The binder covers a surface of CcmA, a cell shape determination protein from unclassified Desulfobacteraceae, where strands rich in isoleucine, leucine and valine meet loops, with acidic side chains scattered among the hydrophobic ones. The binder is a nanobody (VHH). All structures and binding outcomes here are computed predictions, with no experiment behind them.

Target sequence, possibly a single domain: MSKKKESKNLSIIDSDLKIEGKLESKGRLVIKGTVRGSIIGETIIIAEGGNVCSDAQVASITIGGSFEGDITASNELIILSTGKCSGKASCKDLVVENGGVLNADVTW

Starting nanobody: QVQLQESGGGLVQAGGSLRLSCAASGSLSNVLRMGWYRQAPGKQRELVAAIVSSGMLNYANSVKGRFTISRDNAANTVYLQMNSLKPEDTAVYYCNVLIKVGAYEFESYWGQGTQVTVSS

Backbone model:
């Protein structure tokens, strides 16, 4: 991981926020609240308690909360022990931590 | 902090078998995945087979039915049994371990690689 060649911003959607629409991020996006709609991003983290229902096109996504919808991850999809993912997923690398829930059709 | 020792590579005729081993040592708490990647000359490294901490097994479509990944939990060792080998399986095979080091932070460790050459 370590060094990045580009400047990367951190954005946080905190637990009280509910957002419906299009989200586009070039940096690290942490979702602790509720997001519905579409996401185009690089590094997405759905923290425990986060609730996302979207079409997501990302490089990497880590799910510690709840995700429903379609994921296209050009690198990896990681589902943590608290995470739940359902719908469809396309990724090159899939990790499901013990306790994580994956109810999705997966292609890679 | 994690050290991986691969073994079992070599030269084999098409249709033959090899068994790769990867012994992991060091700080092995919170392991999310252990597995094998391979890289042929001029190609990108690709996933071959993995065991994730949930118990789920991932195989590349090109090796399904021919390769079997298994794990000895007591020895922290993962094995790749490679049957019905084809010349296209020729590559350097790398062991990989993915470890969770924080709530949303991960570290990946790679072995040195072991050469598998399948002659026609």
């Amino acid at each position: 991981m370590s060094k990045k060649k580009e400047s990367k911003n951190l954005s946080i959607i905190d637990s009280d926020l509910k957002i419906e629409g299009k989200l586009e991020s070039k940096g690290r996006l942490v979702i602790k609240g509720t997001v519905r709609g579409s996401i185009i991003g690089e590094t997405i983290i759905i923290a425990e308690g986060g609730n996302v229902c979207s079409d997501a096109q990302v490089a990497s996504i880590t799910i510690g909360g709840s995700f429903e919808g379609d994921i296209t991850a050009s690198n990896e999809l990681i589902i943590l022990s608290t995470g739940k993912c359902s719908g469809k997923a396309s990724c090159k690398d899939l990790v499901v931590e013990n306790g994580g829930v994956l109810n999705a059709d997966v292609t890679w | 902090q994690v050290q991986l020792q691969e073994s079992g590579g070599g030269l084999v005729q098409a249709g033959g078998s090899l068994r790769l081993s990867c012994a992991a040592s060091g700080s092995l708490s919170n392991v999310l995945r252990m597995g094998w990647y391979r890289q042929a000359p001029g190609k990108q490294r690709e996933l071959v087979a993995a065991i994730v901490s949930s118990g789920m097994l991932n195989y590349a479509n090109s090796v399904k039915g021919r390769f079997t990944i298994s794990r000895d939990n007591a020895a922290n060792t993962v094995y790749l049994q490679m049957n019905s080998l084809k010349p296209e399986d020729t590559a350097v095979y790398y062991c990989n371990v993915l470890i969770k080091v924080g709530a949303y932070e991960f570290e990946s460790y790679w072995g040195q690689g072991t050469q598998v050459t399948v002659s026609s």

Numbering is sequential along each chain and follows no antibody scheme. At the start, the nanobody's CDR1 and CDR2 lie along the target's Asp93 to Glu97 segment, with framework Tyr37 hydrogen bonding to Asp93. CDR3 reaches across the target's Ile45, Ile78 and Leu80. Each variant is made from the running best and compared with it.

## Variant 1: Tyr104Ile

Tyr104Ile, in CDR3, is predicted to weaken binding sharply. The tyrosine rests against the target's Ile45, Ala47 and Leu80 and hydrogen bonds to the backbone of Glu48. With isoleucine, no reliable pose emerges. It is hydrophobic but shorter and has no hydroxyl, so it probably cannot do both jobs. The starting design stays.

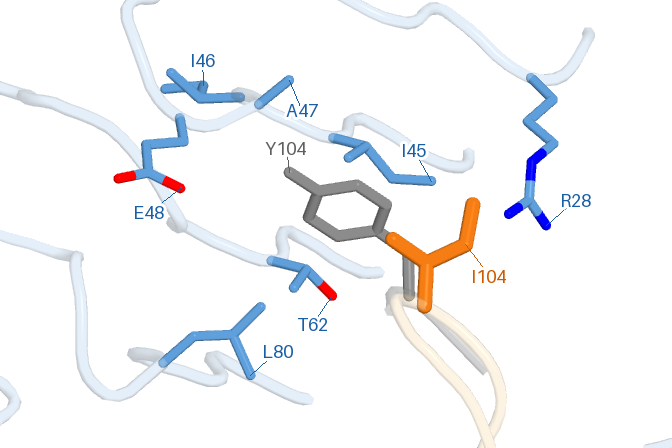
Tyr104Ile overlaid on the earlier pose near target Ile45, Ala47, Glu48 and Leu80, with the old side chain gray, the new one orange and target residues blue. Throughout, dashed lines are the polar contacts of just the one model drawn; some don't hold up in repeat predictions, and the text doesn't count them.

## Variant 2: Tyr104Asp

With Tyr104Asp, predicted binding is much weaker, and the mutation is dropped. The complex is too uncertain to read contacts from. Aspartate would replace the ring with a small negative group beside a hydrophobic patch and the target's acidic Glu48, a likely mismatch in both shape and charge.

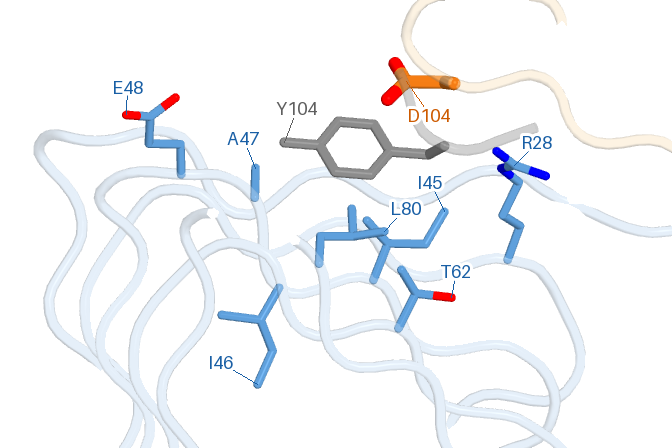
Tyr104Asp overlaid on the earlier pose, with target Ile45, Ala47, Glu48 and Leu80.

## Variant 3: Arg33Met, Ser54Glu, Tyr59Trp

Arg33Met in CDR1, with Ser54Glu and Tyr59Trp in CDR2, is predicted to diminish binding greatly. In the running best, Arg33 forms a salt bridge with the target's Asp93 and leans on Val95, Ser54 hydrogen bonds to the Val96 backbone, and Tyr59 only grazes Trp108. The variant has no dependable placement and is discarded. Losing a positive charge and adding a negative one may both hurt near this acidic segment.

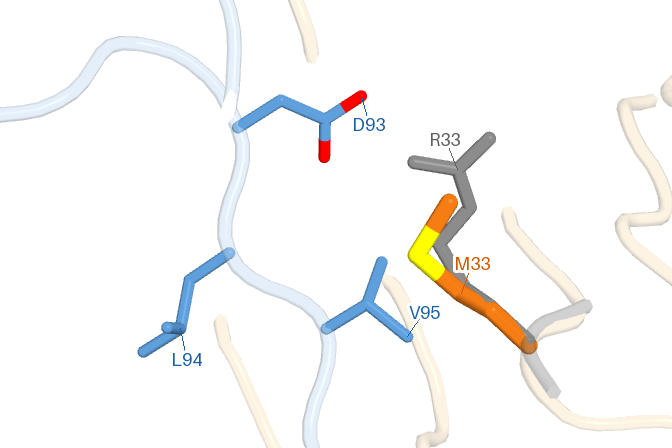
Arg33Met overlaid on the earlier pose, beside target Asp93, Leu94 and Val95.

## Variant 4: Ser53Leu, Tyr104Leu, Phe106Met

Predicted binding is far weaker with Ser53Leu, Tyr104Leu and Phe106Met, so none is kept. CDR2's Ser53 has only glancing contact with the target's Val96 to Asn98, while CDR3's Phe106 sits against Thr62, Ile78 and Leu80. The mutant's orientation is unresolved. Replacing Tyr104 could be enough to explain this, though the three effects cannot be separated.

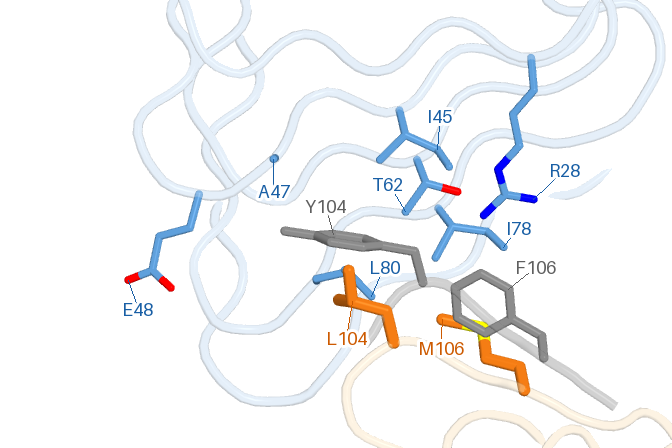
Tyr104Leu and Phe106Met overlaid on the earlier pose, with target Ile45, Thr62, Ile78 and Leu80.

## Variant 5: Leu32Lys, Ser54Thr, Glu105Asp

Together, Leu32Lys, Ser54Thr and Glu105Asp are predicted to weaken binding. CDR1's Leu32 lies against the target's Glu97, and CDR3's Glu105 pairs with Arg28. Aspartate shortens that reach, and threonine adds a branch where Ser54 meets Val96. Either could matter, as could the lysine, but the pose is too doubtful to say. The running best is unchanged.

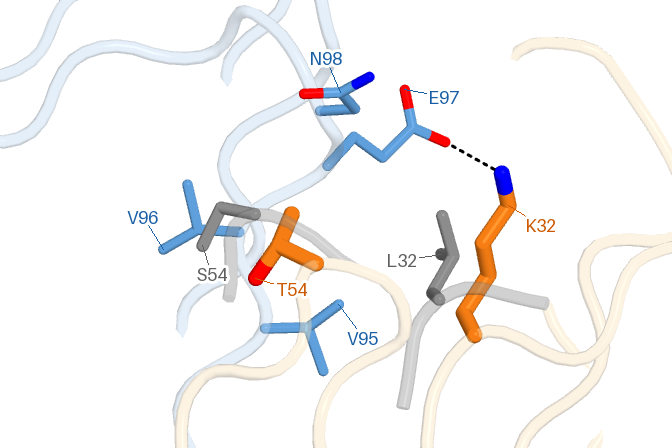
Ser54Thr and Leu32Lys beside target Val95, Val96, Glu97 and Asn98.

## Variant 6: Leu32His, Ser53Leu, Ser54Tyr

The combination of Leu32His, Ser53Leu and Ser54Tyr is predicted to diminish binding severely and is set aside. No convincing complex is found. Ser54 pairs its backbone with that of the target's Val96, which requires a close approach, so two bulky residues in this part of CDR2 may hold the chains apart.

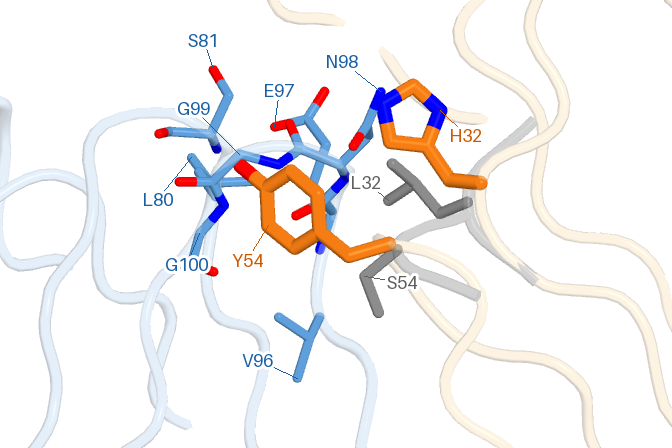
Ser54Tyr and Leu32His overlaid on the earlier pose, near target Val96, Glu97 and Asn98.

## Variant 7: Arg33Leu, Asn58Gly, Tyr104His

For Arg33Leu, Asn58Gly and Tyr104His, predicted binding is much weaker, and nothing carries forward. Leucine cannot form the salt bridge to the target's Asp93, glycine lacks the amide of CDR2's Asn58, which hydrogen bonds to the Leu94 backbone, and histidine is shorter than tyrosine. With the docking uncertain, no single mutation can be blamed.

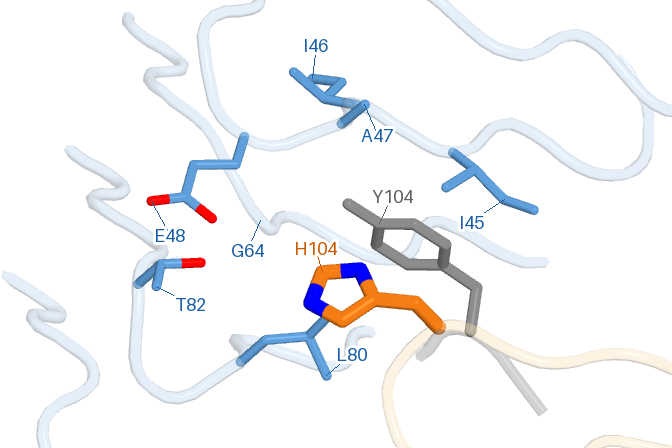
Tyr104His near target Ile45, Ala47, Glu48 and Leu80.

## Variant 8: Val52Pro

Val52Pro, in CDR2, leaves predicted binding about the same. Valine touches the target's Val95, whereas proline makes no consistent contact. Meanwhile the binder's Asn58 gives up its hydrogen bond to the Leu94 backbone and settles against Trp108. Either these changes offset each other or valine contributes little. The starting design remains the running best.

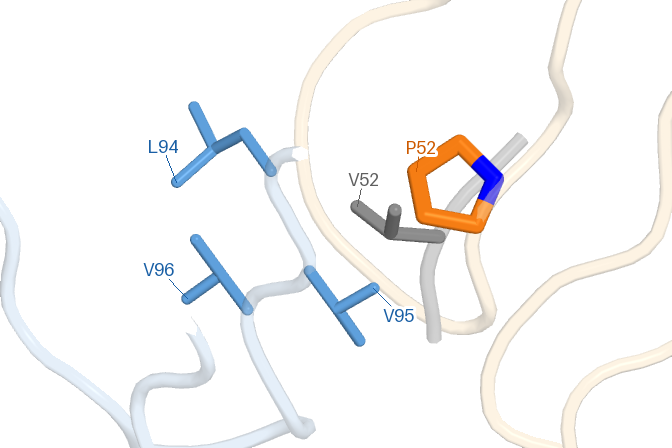
Val52Pro beside target Leu94, Val95 and Val96.

## Variant 9: Leu32Arg

Leu32Arg is predicted to weaken binding substantially and is not retained. Leucine lies against the target's Glu97, so a positive charge might seem attractive, yet the variant yields no trustworthy pose. The position may need compact packing more than a charge, particularly as the binder's Lys100 already pairs with Glu97.

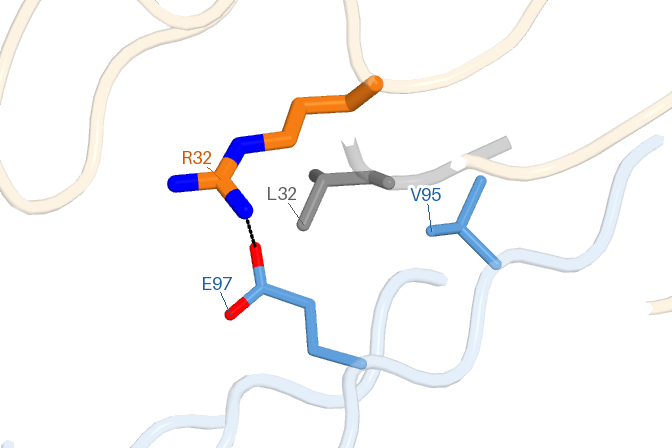
Leu32Arg next to target Val95 and Glu97.

## Variant 10: Arg33Ser, Tyr104Val

Arg33Ser with Tyr104Val makes predicted binding far weaker, and both are dropped. The binder's position on the target is left undetermined. Serine cannot replace the charge pairing with the target's Asp93, and valine is probably too short to span Ile45, Ala47 and Leu80.

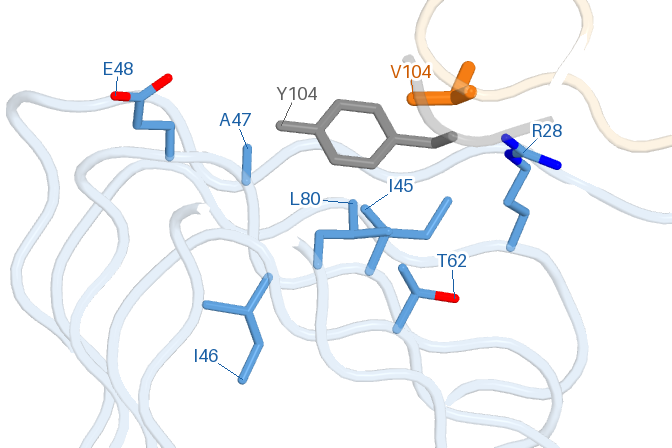
Tyr104Val overlaid on the earlier pose, with target Ile45, Ala47, Glu48 and Leu80.

## Variant 11: Arg33Phe

On its own, Arg33Phe is predicted to diminish binding greatly. No credible pose results, and arginine stays. Phenylalanine could in principle cover the target's Val95, but it offers Asp93 no partner. Arginine's pairing of a hydrocarbon stem with a charged tip appears to be what suits this spot.

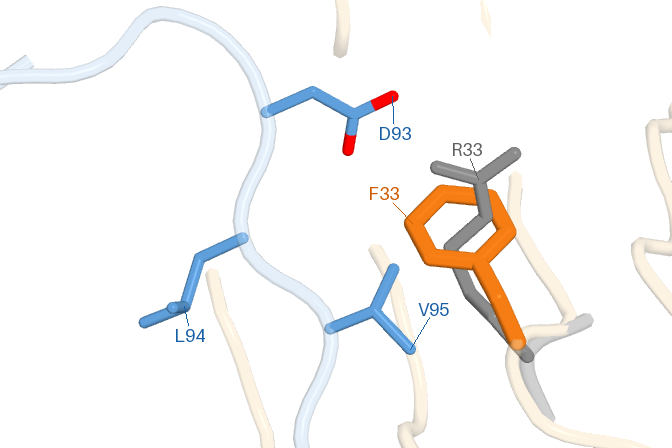
Arg33Phe overlaid on the earlier pose, by target Asp93, Leu94 and Val95.

## Variant 12: Ser54Arg, Phe106Leu

Predicted binding is weaker with Ser54Arg and Phe106Leu, so the running best holds. The new contacts cannot be assigned with confidence. Arginine may crowd the backbone pairing with the target's Val96, and leucine changes the fit against Thr62, Ile78 and Leu80, but neither is tested alone.

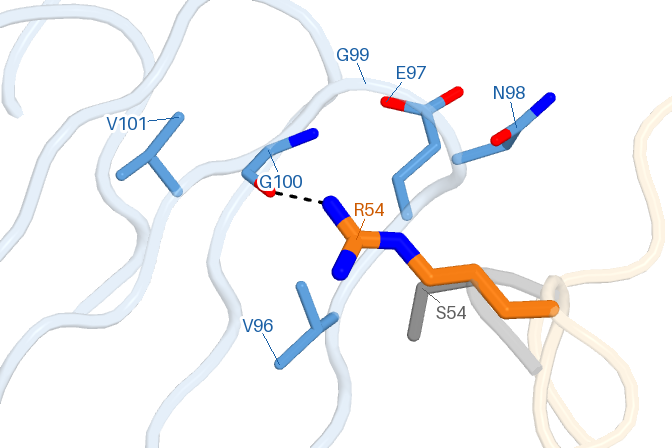
Ser54Arg near target Val96, Glu97, Asn98 and Gly99.

## Variant 13: Ser29Phe, Val52Asn

Ser29Phe in CDR1 and Val52Asn in CDR2 are predicted to boost binding greatly. Position 29 has no lasting target contact before or after. Asn52 keeps valine's contact with the target's Val95 and adds a hydrogen bond to the Val96 backbone. That bond is a plausible explanation, although an indirect effect of Phe29 cannot be excluded.

Both mutations enter the running best. In this design, the binder's Ser53 hydrogen bonds to the target's Asn98 backbone, and its Asn58 rests on Trp108.

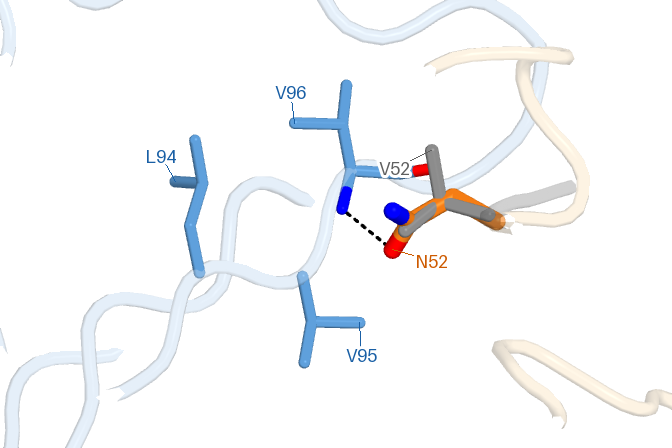
Val52Asn beside target Leu94, Val95 and Val96.

## Variant 14: Tyr104Met

Tyr104Met is predicted to weaken binding by a wide margin, and tyrosine is retained. The model settles on no clear arrangement. Methionine is long and flexible, but lacks a flat ring for the target's Ile45, Ala47 and Leu80 and a hydroxyl for the Glu48 backbone. Hydrophobic length alone seems insufficient.

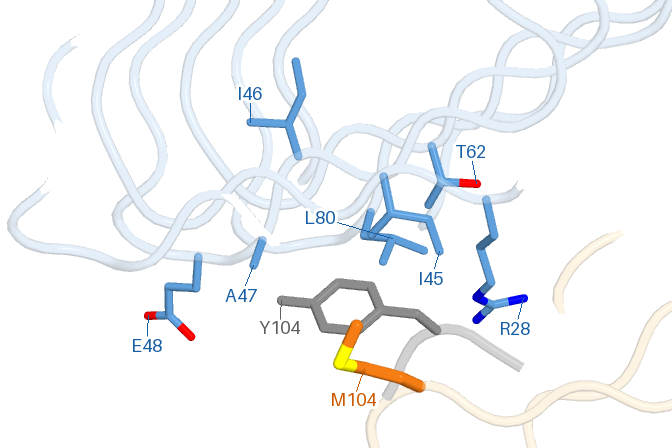
Tyr104Met overlaid on the earlier pose, with target Ile45, Ala47, Glu48 and Leu80.

## Variant 15: Ser53Arg

With Ser53Arg, predicted binding is far weaker, and the mutation is rejected. Serine's hydrogen bond to the target's Asn98 backbone gives way to an ill-defined complex. Despite the nearby Glu97, a long positive side chain is probably too bulky this close to the target's loop.

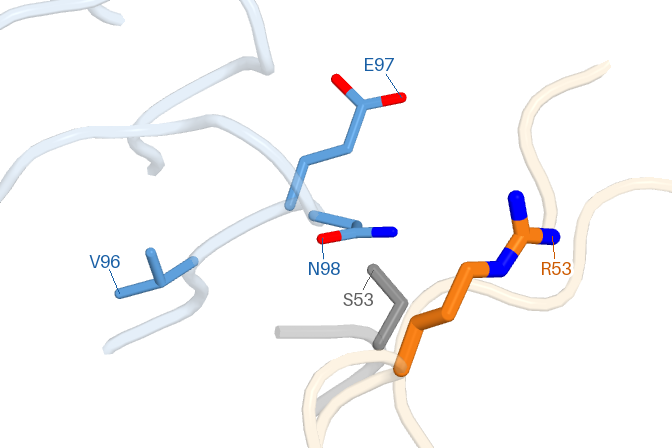
Ser53Arg overlaid on the earlier pose, near target Val96, Glu97 and Asn98.

## Variant 16: Ser53Lys, Glu105Asp

Ser53Lys plus Glu105Asp is predicted to diminish binding sharply, and neither is adopted. There is no reliable pose to inspect. Lysine may disrupt the close contact with the target's Asn98, as arginine seems to, while aspartate may fall short of Arg28. Their separate effects are unknown.

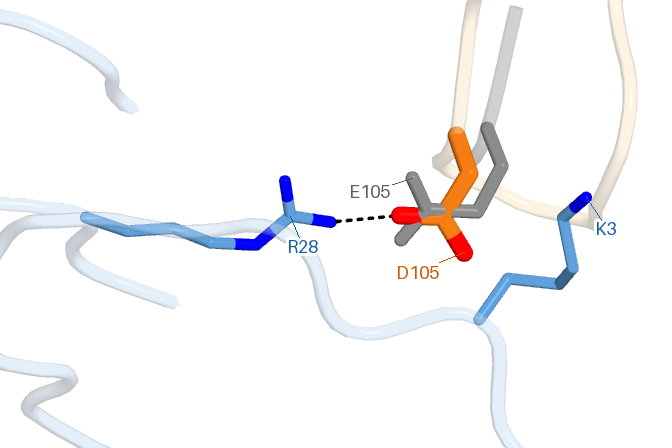
Glu105Asp with target Lys3 and Arg28.

## Variant 17: Asn58Leu

Asn58Leu, in CDR2, is predicted to strengthen binding. In the running best, asparagine touches only the target's Trp108, whereas leucine nestles against both Trp108 and Leu94. A similarly sized nonpolar side chain probably suits these two hydrophobic neighbors better than an amide does. This variant becomes the running best.

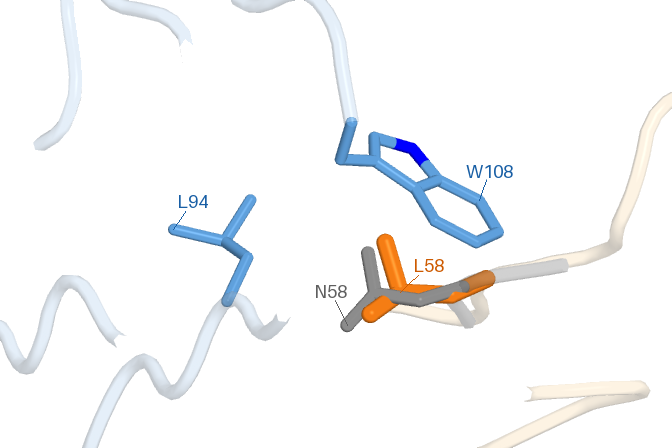
Asn58Leu with target Leu94 and Trp108.

## Variant 18: Leu98Tyr, Lys100Arg, Phe106Ile

With Leu98Tyr, Lys100Arg and Phe106Ile, all in CDR3, predicted binding is stronger. Leu98 touches only the target's Val95, while Tyr98 also reaches Glu76 and Asp93 and hydrogen bonds to the latter. Arg100 preserves the salt bridge to Glu97 and adds packing against that residue and Leu80. Ile106 keeps Ile78 but loses Thr62 and Leu80.

Elsewhere, the binder's Asn30 gains a hydrogen bond to Glu97, and its Met56 now meets Leu102. The additions seem to outweigh the losses, but no one mutation can take the credit. All three carry forward.

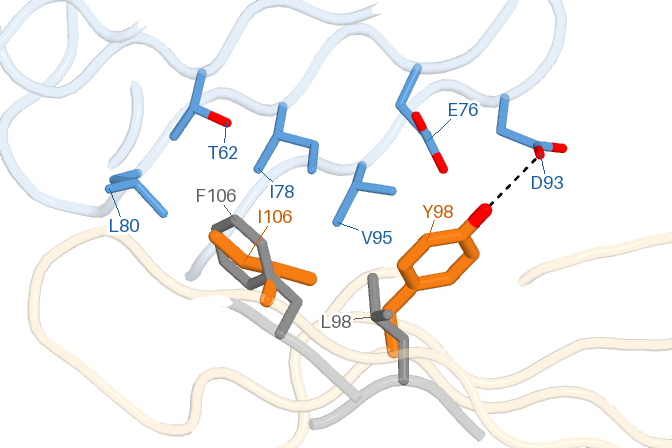
Phe106Ile and Leu98Tyr among target Thr62, Glu76, Ile78, Leu80, Asp93 and Val95.

## What the predictions favor

The best design overall is variant 18, carrying Ser29Phe, Val52Asn, Asn58Leu, Leu98Tyr, Lys100Arg and Phe106Ile. Its interface is modelled with confidence, and its predicted binding is much stronger than the starting nanobody's.

Final nanobody: QVQLQESGGGLVQAGGSLRLSCAASGSLFNVLRMGWYRQAPGKQRELVAAINSSGMLLYANSVKGRFTISRDNAANTVYLQMNSLKPEDTAVYYCNVYIRVGAYEIESYWGQGTQVTVSS

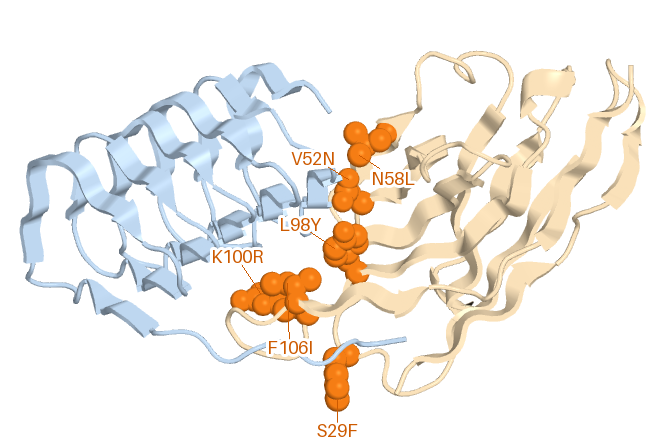
The whole final complex, with the target pale blue, the binder pale orange and side chains that differ from the start as orange spheres.

Along the target's Val96 to Asn98 backbone, the predictions favor small hydrogen-bonding residues, namely the binder's Asn52, Ser53 and Ser54. The acids flanking Val95 suit well-placed partners: the binder's Arg33, Tyr37 and Tyr98 for Asp93, and its Arg100 and Asn30 for Glu97.

On the hydrophobic surfaces, the favored binder has Tyr104 covering the target's Ile45, Ala47 and Leu80 while bonding to the Glu48 backbone. It also places Leu32 on Val95 and Glu97, Leu58 on Leu94 and Trp108, and a nonpolar residue at 106 on Ile78.

The predictions argue against replacing the binder's Tyr104, removing the charge at 33, or enlarging 53 and 54, though the evidence at 54 comes only from combined mutations. They also disfavor adding positive charge merely because an acid is close: arginine at 32 or 53 is predicted to weaken binding greatly, despite the neighboring Glu97.